# Reshaping a nanobody against a bacterial aldehyde dehydrogenase

The target was a bacterial aldehyde dehydrogenase, or possibly one domain of it: MNISDETTAKEAIDMWRSKAPKEQLRRIRQAIETLELNQMHYENRGNEKGVIRSENAIDILSQRRMEIESEL

The starting nanobody, numbered sequentially along its chain, was: QWQLVESGGGLVQAGGSLRLSCTASGFTVSSHIIGWYRQTAGNEREWVAFILSSGGTEYADSVKGRFTISRDNAKNTVYLQMNSLKPEDTAVYYCATVRPVSGGSRRTYVYWGQGTPVTVSS

The two are predicted to dock like this:
């Protein structure tokens, strides 16, 4: 699953729900880092829409991370 | 608040080595991705290397086997060891990270250092 926006972030979260909490957190961390890499590349090229799109996806993943952490 | 300061650039002969440093303040380097980019006059900045929060590293094909990115958490510093330098490596080198904007209506800010120049003479 390529996670690039809010929609694909939500789809990934749903796909991961059947996994153990530690595994969900690991996948979320990796996805956030990939999106942050993309943000650096978008910023370097002046692509503000790409920066915002990545930020929105990161926010979704971060909220899910906090939900999982609060249940542990 | 957040600051990245590059150092270690200079003039070196082809085949030589330099170690660049990127020292952070306002955040912990181990909690964020840190990247190195470089720029020659009249060109876009080129990605060189990343170090992930996990410690994983990635390199551009043009520098694989010659450059090594590493991290010293005690000094809050990321290094770029550059070996077997070529004239083509001449550039200003920048480190960068991403800071999420909390409280947010704002886009995430990519934070760049001011750069350290490297000249490789033939």
């Amino acid at each position: 699953m390529n996670i690039s926006d809010e929609t694909t972030a939500k789809e990934a979260i749903d796909m991961w729900r059947s996994k153990a909490p530690k595994e969900q957190l690991r996948r979320i961390r990796q996805a956030i880092e990939t999106l942050e890499l993309n943000q650096m590349h978008y910023e370097n090229r002046g692509n503000e829409k790409g920066v915002i799109r990545s930020e929105n996806a990161i926010d979704i993943l971060s909220q899910r991370r906090m939900e999982i952490e609060s249940e542990l | 608040q957040w600051q990245l300061v590059e150092s270690g650039g200079g003039l070196v002969q082809a085949g030589g080595s330099l170690r660049l440093s990127c020292t952070a303040s306002g955040f912990t380097v181990s909690s964020h991705i840190i990247g190195w980019y470089r720029q020659t006059a009249g060109n876009e900045r080129e990605w060189v290397a990343f170090i992930l929060s996990s410690g994983g590293t990635e390199y551009a094909d043009s520098v694989k086997g010659r450059f090594t990115i590493s991290r010293d958490n005690a000094k809050n510093t990321v290094y770029l060891q550059m070996n077997s330098l070529k004239p083509e490596d001449t550039a200003v080198y920048y480190c960068a990270t991403v800071r999420p904007v909390s409280g947010g209506s704002r886009r995430t800010y990519v934070y760049w250092g001011q750069g350290t120049p490297v000249t490789v003479s033939s």

All structures and binding effects here were computed, not measured, and may be mistaken.

## Round 1: F50M

Checked in silico, F50M looked like a downgrade. In the template (the best design so far), F50 of the binder's CDR2 loop lay against target L37, M40 and H41. The variant could not be placed reliably, but flexible methionine may have covered that patch less well than an aromatic ring.

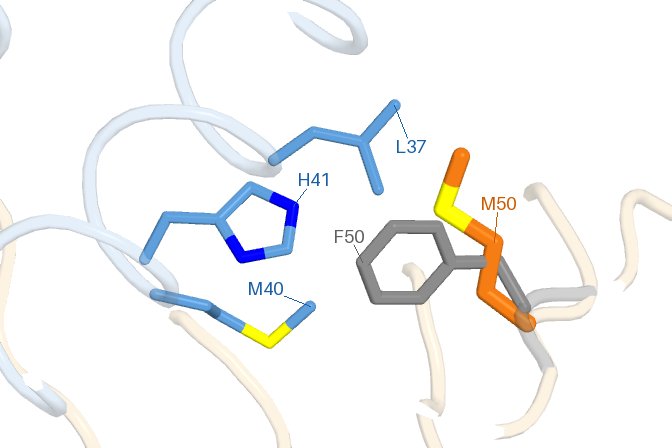
F50M overlaid on the template's pose, with the old side chain gray, the new one orange and target L37, M40 and H41 blue. These views use one predicted model apiece and draw its polar contacts as dashes; a bond that most other predictions lack is treated as absent in the text.

## Round 2: I33L and Y109R

With I33L and Y109R in the binder, predicted affinity fell. I33 in CDR1 had touched target L37 and M40, while Y109 in CDR3 had no stable partner. No dependable pose emerged, and neither replacement could be blamed alone.

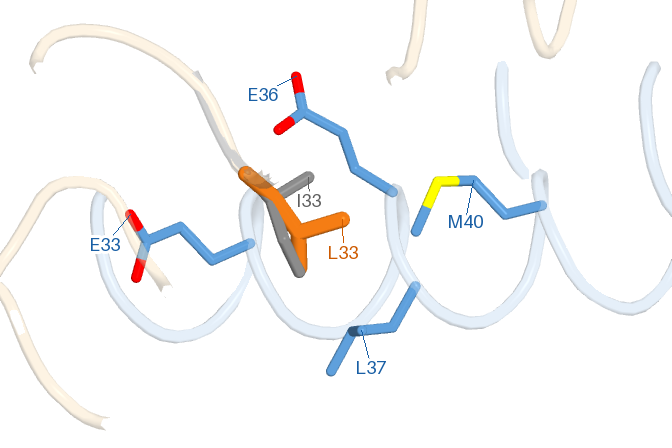
I33L overlaid on the template's pose, beside target E33, E36, L37 and M40.

## Round 3: S53Y and R107N

Applying S53Y and R107N was expected to weaken binding. Binder S53 had hydrogen-bonded to target E33, and binder R107 had rested against target E55. The new pose was uncertain, but tyrosine may have crowded the first site, or asparagine fallen short of the second.

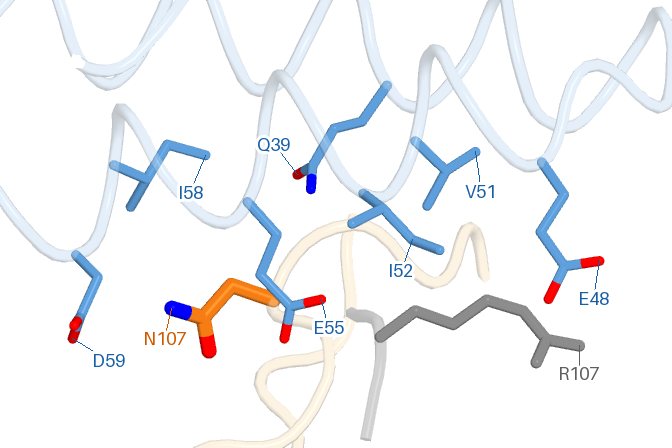
R107N overlaid on the template's pose, near target residues including E55, I58 and D59.

## Round 4: I33L, R99G and R106T

After I33L, R99G and R106T, the modelled binder held on far more tightly, and it became the template. Binder L33 kept isoleucine's contacts with target L37 and M40 and also reached E33 and E36. In CDR3, T106 hydrogen-bonded to target D59, where arginine had made no lasting contact, and T108 gained a backbone hydrogen bond to target Q39.

Position 99 had no stable partner before or after. The added contacts plausibly helped, though the credit could not be divided among the replacements.

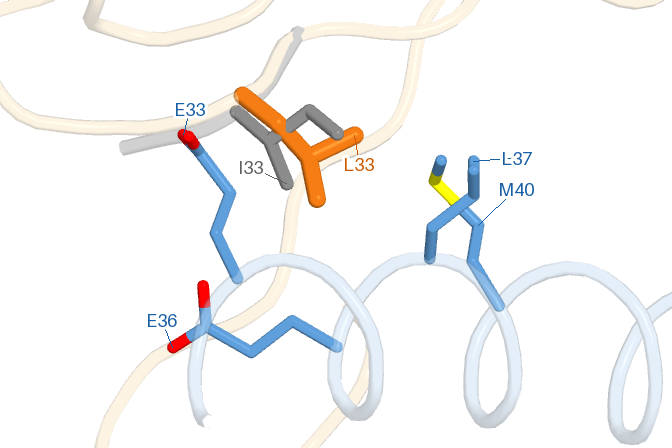
I33L beside target E33, E36, L37 and M40.

## Round 5: R107D

In silico, R107D came out as a step down. Binder R107 had formed a salt bridge with target E55, whereas aspartate found no lasting contact. A short, negative side chain probably suited this acidic patch poorly.

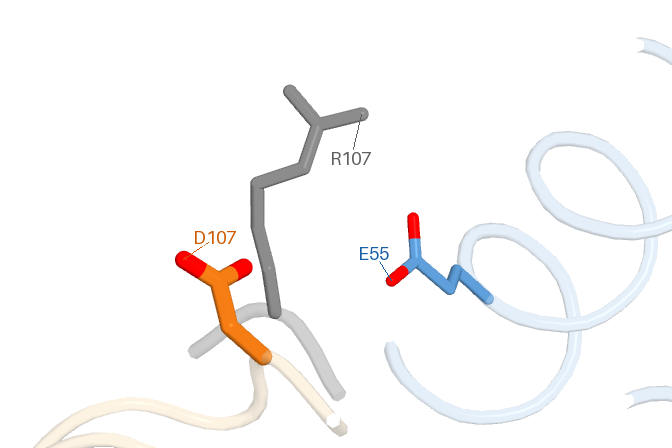
R107D beside target E55.

## Round 6: F50S, S54R and V110R

Putting in F50S, S54R and V110R cut predicted affinity sharply. Binder F50 had leaned on target L37, S54 had grazed target E33, and V110 had nestled against target Q39, M40 and E43. Lost hydrophobic packing was a plausible cause, with no reliable pose to confirm it.

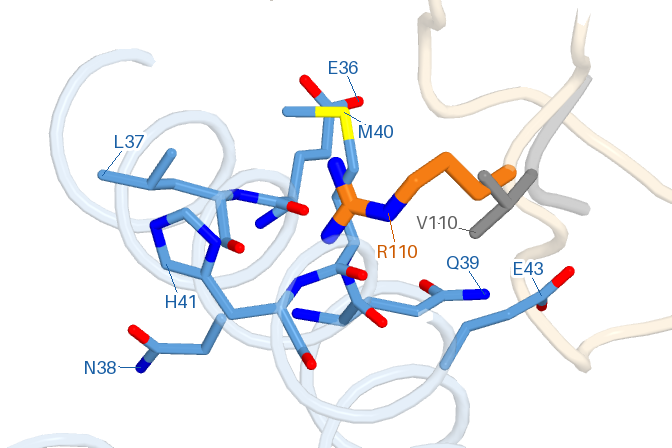
V110R overlaid on the template's pose, near target residues including Q39, M40 and E43.

## Round 7: L33V, V98K and Y109R

With L33V, V98K and Y109R applied, binding was expected to weaken greatly. Binder L33 had spanned the target helix from E33 to M40, V98 had met target E36, and Y109 had only brushed target Q39. The variant's placement was uncertain, but valine may have lacked reach, or lysine fitted badly.

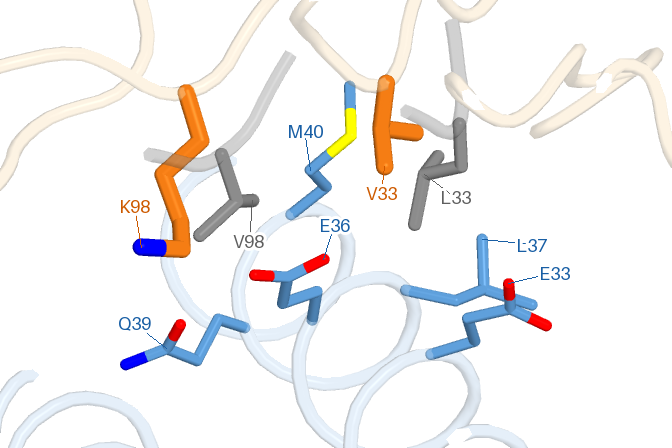
L33V and V98K beside target E33, E36, L37, Q39 and M40.

## Round 8: H32Y

After H32Y, the binder's predicted grip was looser than the template's. Histidine and tyrosine both only skimmed target E33 from CDR1, so the contacts did not explain the loss.

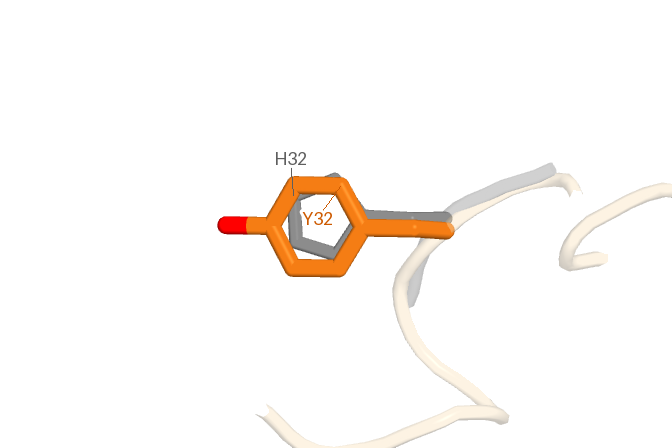
H32Y, with no target residue close enough to draw.

## Round 9: V98R, T106N and R107N

Checked computationally, V98R, T106N and R107N looked like a major downgrade. All three altered working CDR3 contacts: V98 against target E36, T106's hydrogen bond to target D59, and R107's salt bridge with target E55. No trustworthy pose emerged, though neutral asparagine could not have kept that salt bridge, and arginine may have been too long for position 98.

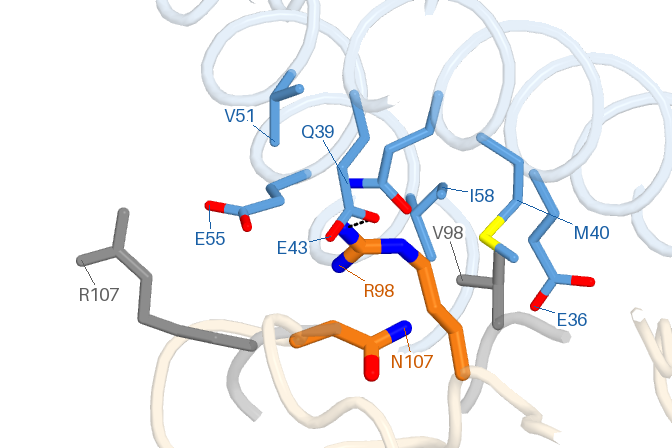
V98R and R107N near target residues including E36, M40 and E55.

## Round 10: G103P

With G103P in the binder, predicted affinity rose, and the replacement joined the template. Neither glycine nor proline engaged the target steadily, but binder T106 now pressed against target D59, and binder R107 gained a salt bridge to that same aspartate. Proline restricts the backbone and may have steadied CDR3 in a useful shape.

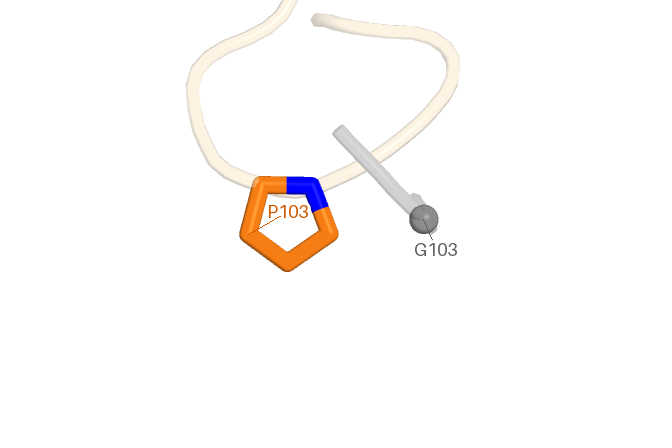
G103P, with the old binder overlaid on the new pose and no target residue close enough to draw.

## Round 11: R107G

Applying R107G was expected to weaken binding severely. Binder R107 had formed salt bridges with target E55 and D59 and a hydrogen bond with N56, and glycine kept none of them. Binder T108 picked up target I58, while framework R45 lost its packing against target N44. Removing arginine's charged network was the likeliest cause.

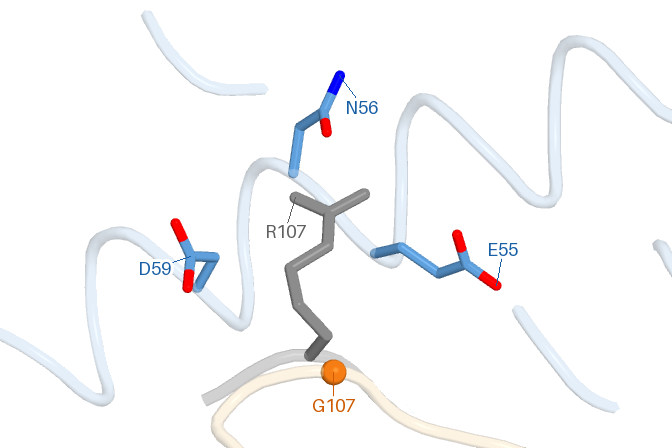
R107G beside target E55, N56 and D59.

## Round 12: F50I, R107L and V110R

After F50I, R107L and V110R, the modelled binder held on far more loosely than the template. The replacements removed the ring beside target L37, the positive charge facing target E55 and D59, and the compact valine against target Q39, M40 and E43. Any of these could have mattered, and the variant could not be placed with confidence.

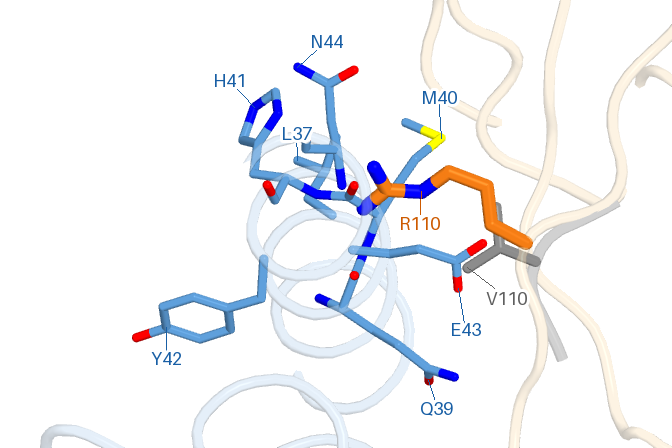
V110R overlaid on the template's pose, near target residues including Q39, M40 and E43.

## Round 13: F50Y and Y109R

In silico, F50Y with Y109R looked like a large upgrade, and both entered the template. Binder Y50 lay against target L37 as phenylalanine had, and R109 only brushed target Q39, like the tyrosine before it. The contacts therefore did not explain the gain. Position 50 kept its ring and added a hydroxyl, while position 109 gained a positive charge that may have suited the acidic target surface, but neither replacement was tested alone.

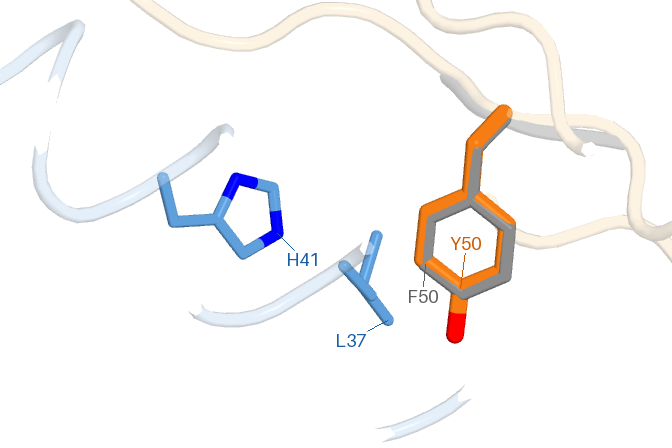
F50Y beside target L37 and H41.

## Round 14: L33F, Y50I and T108S

Putting in L33F, Y50I and T108S lowered predicted affinity steeply. The local contacts survived, and binder F33 even added a backbone hydrogen bond to target E33, while S108 reached target I58. Binder V98 and W112 also met target M40.

However, framework Y37 and R45 each lost a hydrogen bond, to target H41 and N44 respectively, and binder R107 lost its packing against target E55. The altered shapes may have shifted how the whole binder sat.

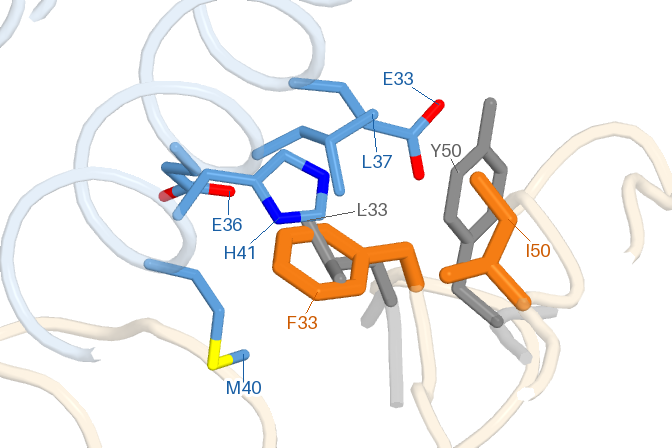
L33F and Y50I beside target E33, E36, L37, M40 and H41.

## Round 15: L33I, Y50K and T108A

With L33I, Y50K and T108A applied, binding was expected to weaken. Binder I33 no longer reached target E36, and K50 still met target L37 but without a ring. Binder A108 kept the backbone hydrogen bond to target Q39 and touched I58, but lacked the hydroxyl for threonine's second bond. Binder V98 gained contact with target M40 as A96 lost it. Several modest losses may have added up.

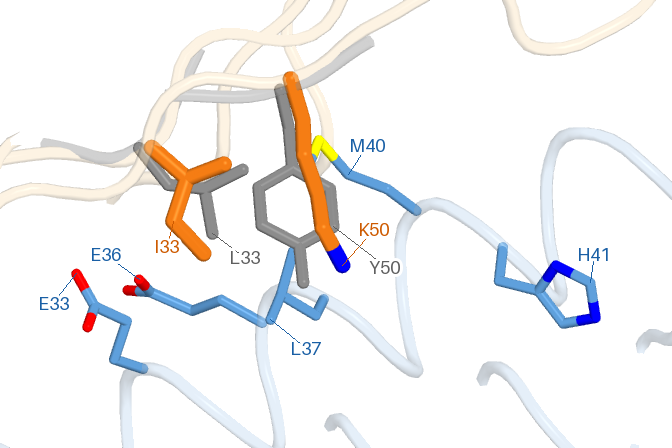
L33I and Y50K beside target E33, E36, L37, M40 and H41.

## Round 16: A96L, G104Y and R109S

After A96L, G104Y and R109S, the predicted hold was much looser than the template's. These CDR3 positions kept their partners: 96 rested against target M40, while 104 and 109 grazed target M66 and Q39. Elsewhere, packing was lost between binder V110 and target M40, and between binder R107 and target E55. Added bulk may have displaced the loop.

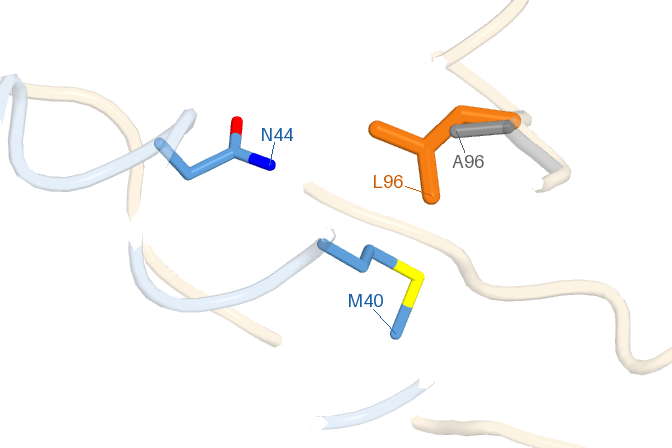
A96L beside target M40 and N44.

## Round 17: S53Y, V98Y and T106R

Checked in silico, S53Y, V98Y and T106R looked like a large downgrade. Binder S53 had hydrogen-bonded to target E33, V98 had touched target E36, and T106 had bonded to target D59 while nestling against S62 and Q63. Each small residue became a large one, suggesting crowding, although the pose was unreliable.

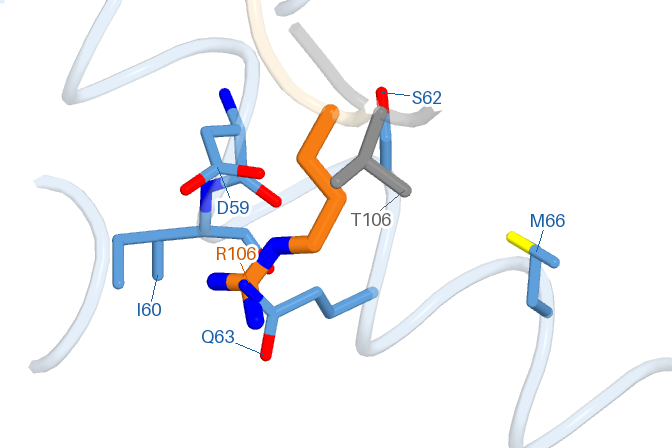
T106R overlaid on the template's pose, near target residues including D59, S62 and Q63.

## What this target wants

The best design came from round 13. It carried I33L, F50Y, R99G, G103P, R106T and Y109R, and was predicted to bind far better than the start, with a confidently modelled interface.

Its sequence was: QWQLVESGGGLVQAGGSLRLSCTASGFTVSSHLIGWYRQTAGNEREWVAYILSSGGTEYADSVKGRFTISRDNAKNTVYLQMNSLKPEDTAVYYCATVGPVSPGSTRTRVYWGQGTPVTVSS

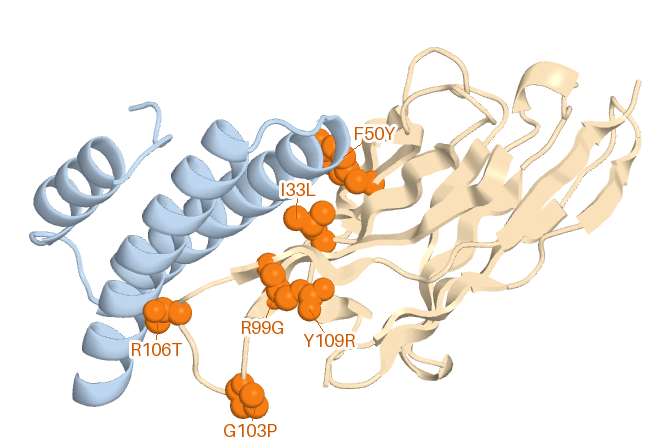
The final complex, with the target pale blue, the binder pale orange and side chains that differ from the start as orange spheres.

Along the target helix from E33 to N44, the predictions favored a binder with leucine at 33, an aromatic ring at 50, and compact hydrophobic residues at 96, 98 and 110. Hydrogen bonds surrounded this packing: binder S53 and T108 bonded to target E33 and Q39, and framework Y37, R45 and W112 to target H41, N44 and E43.

At the target's acidic E55 and D59, they favored binder arginine at 107 and a small hydrogen-bonding residue at 106, with proline at 103 nearby in the loop. Binder G99 and R109 were favored only in combination with other replacements.

The predictions argued most clearly against removing R107 or the ring at 50. Variants with bulky side chains at binder positions 53, 96, 98, 106 or 110 also fared poorly, though always alongside other changes.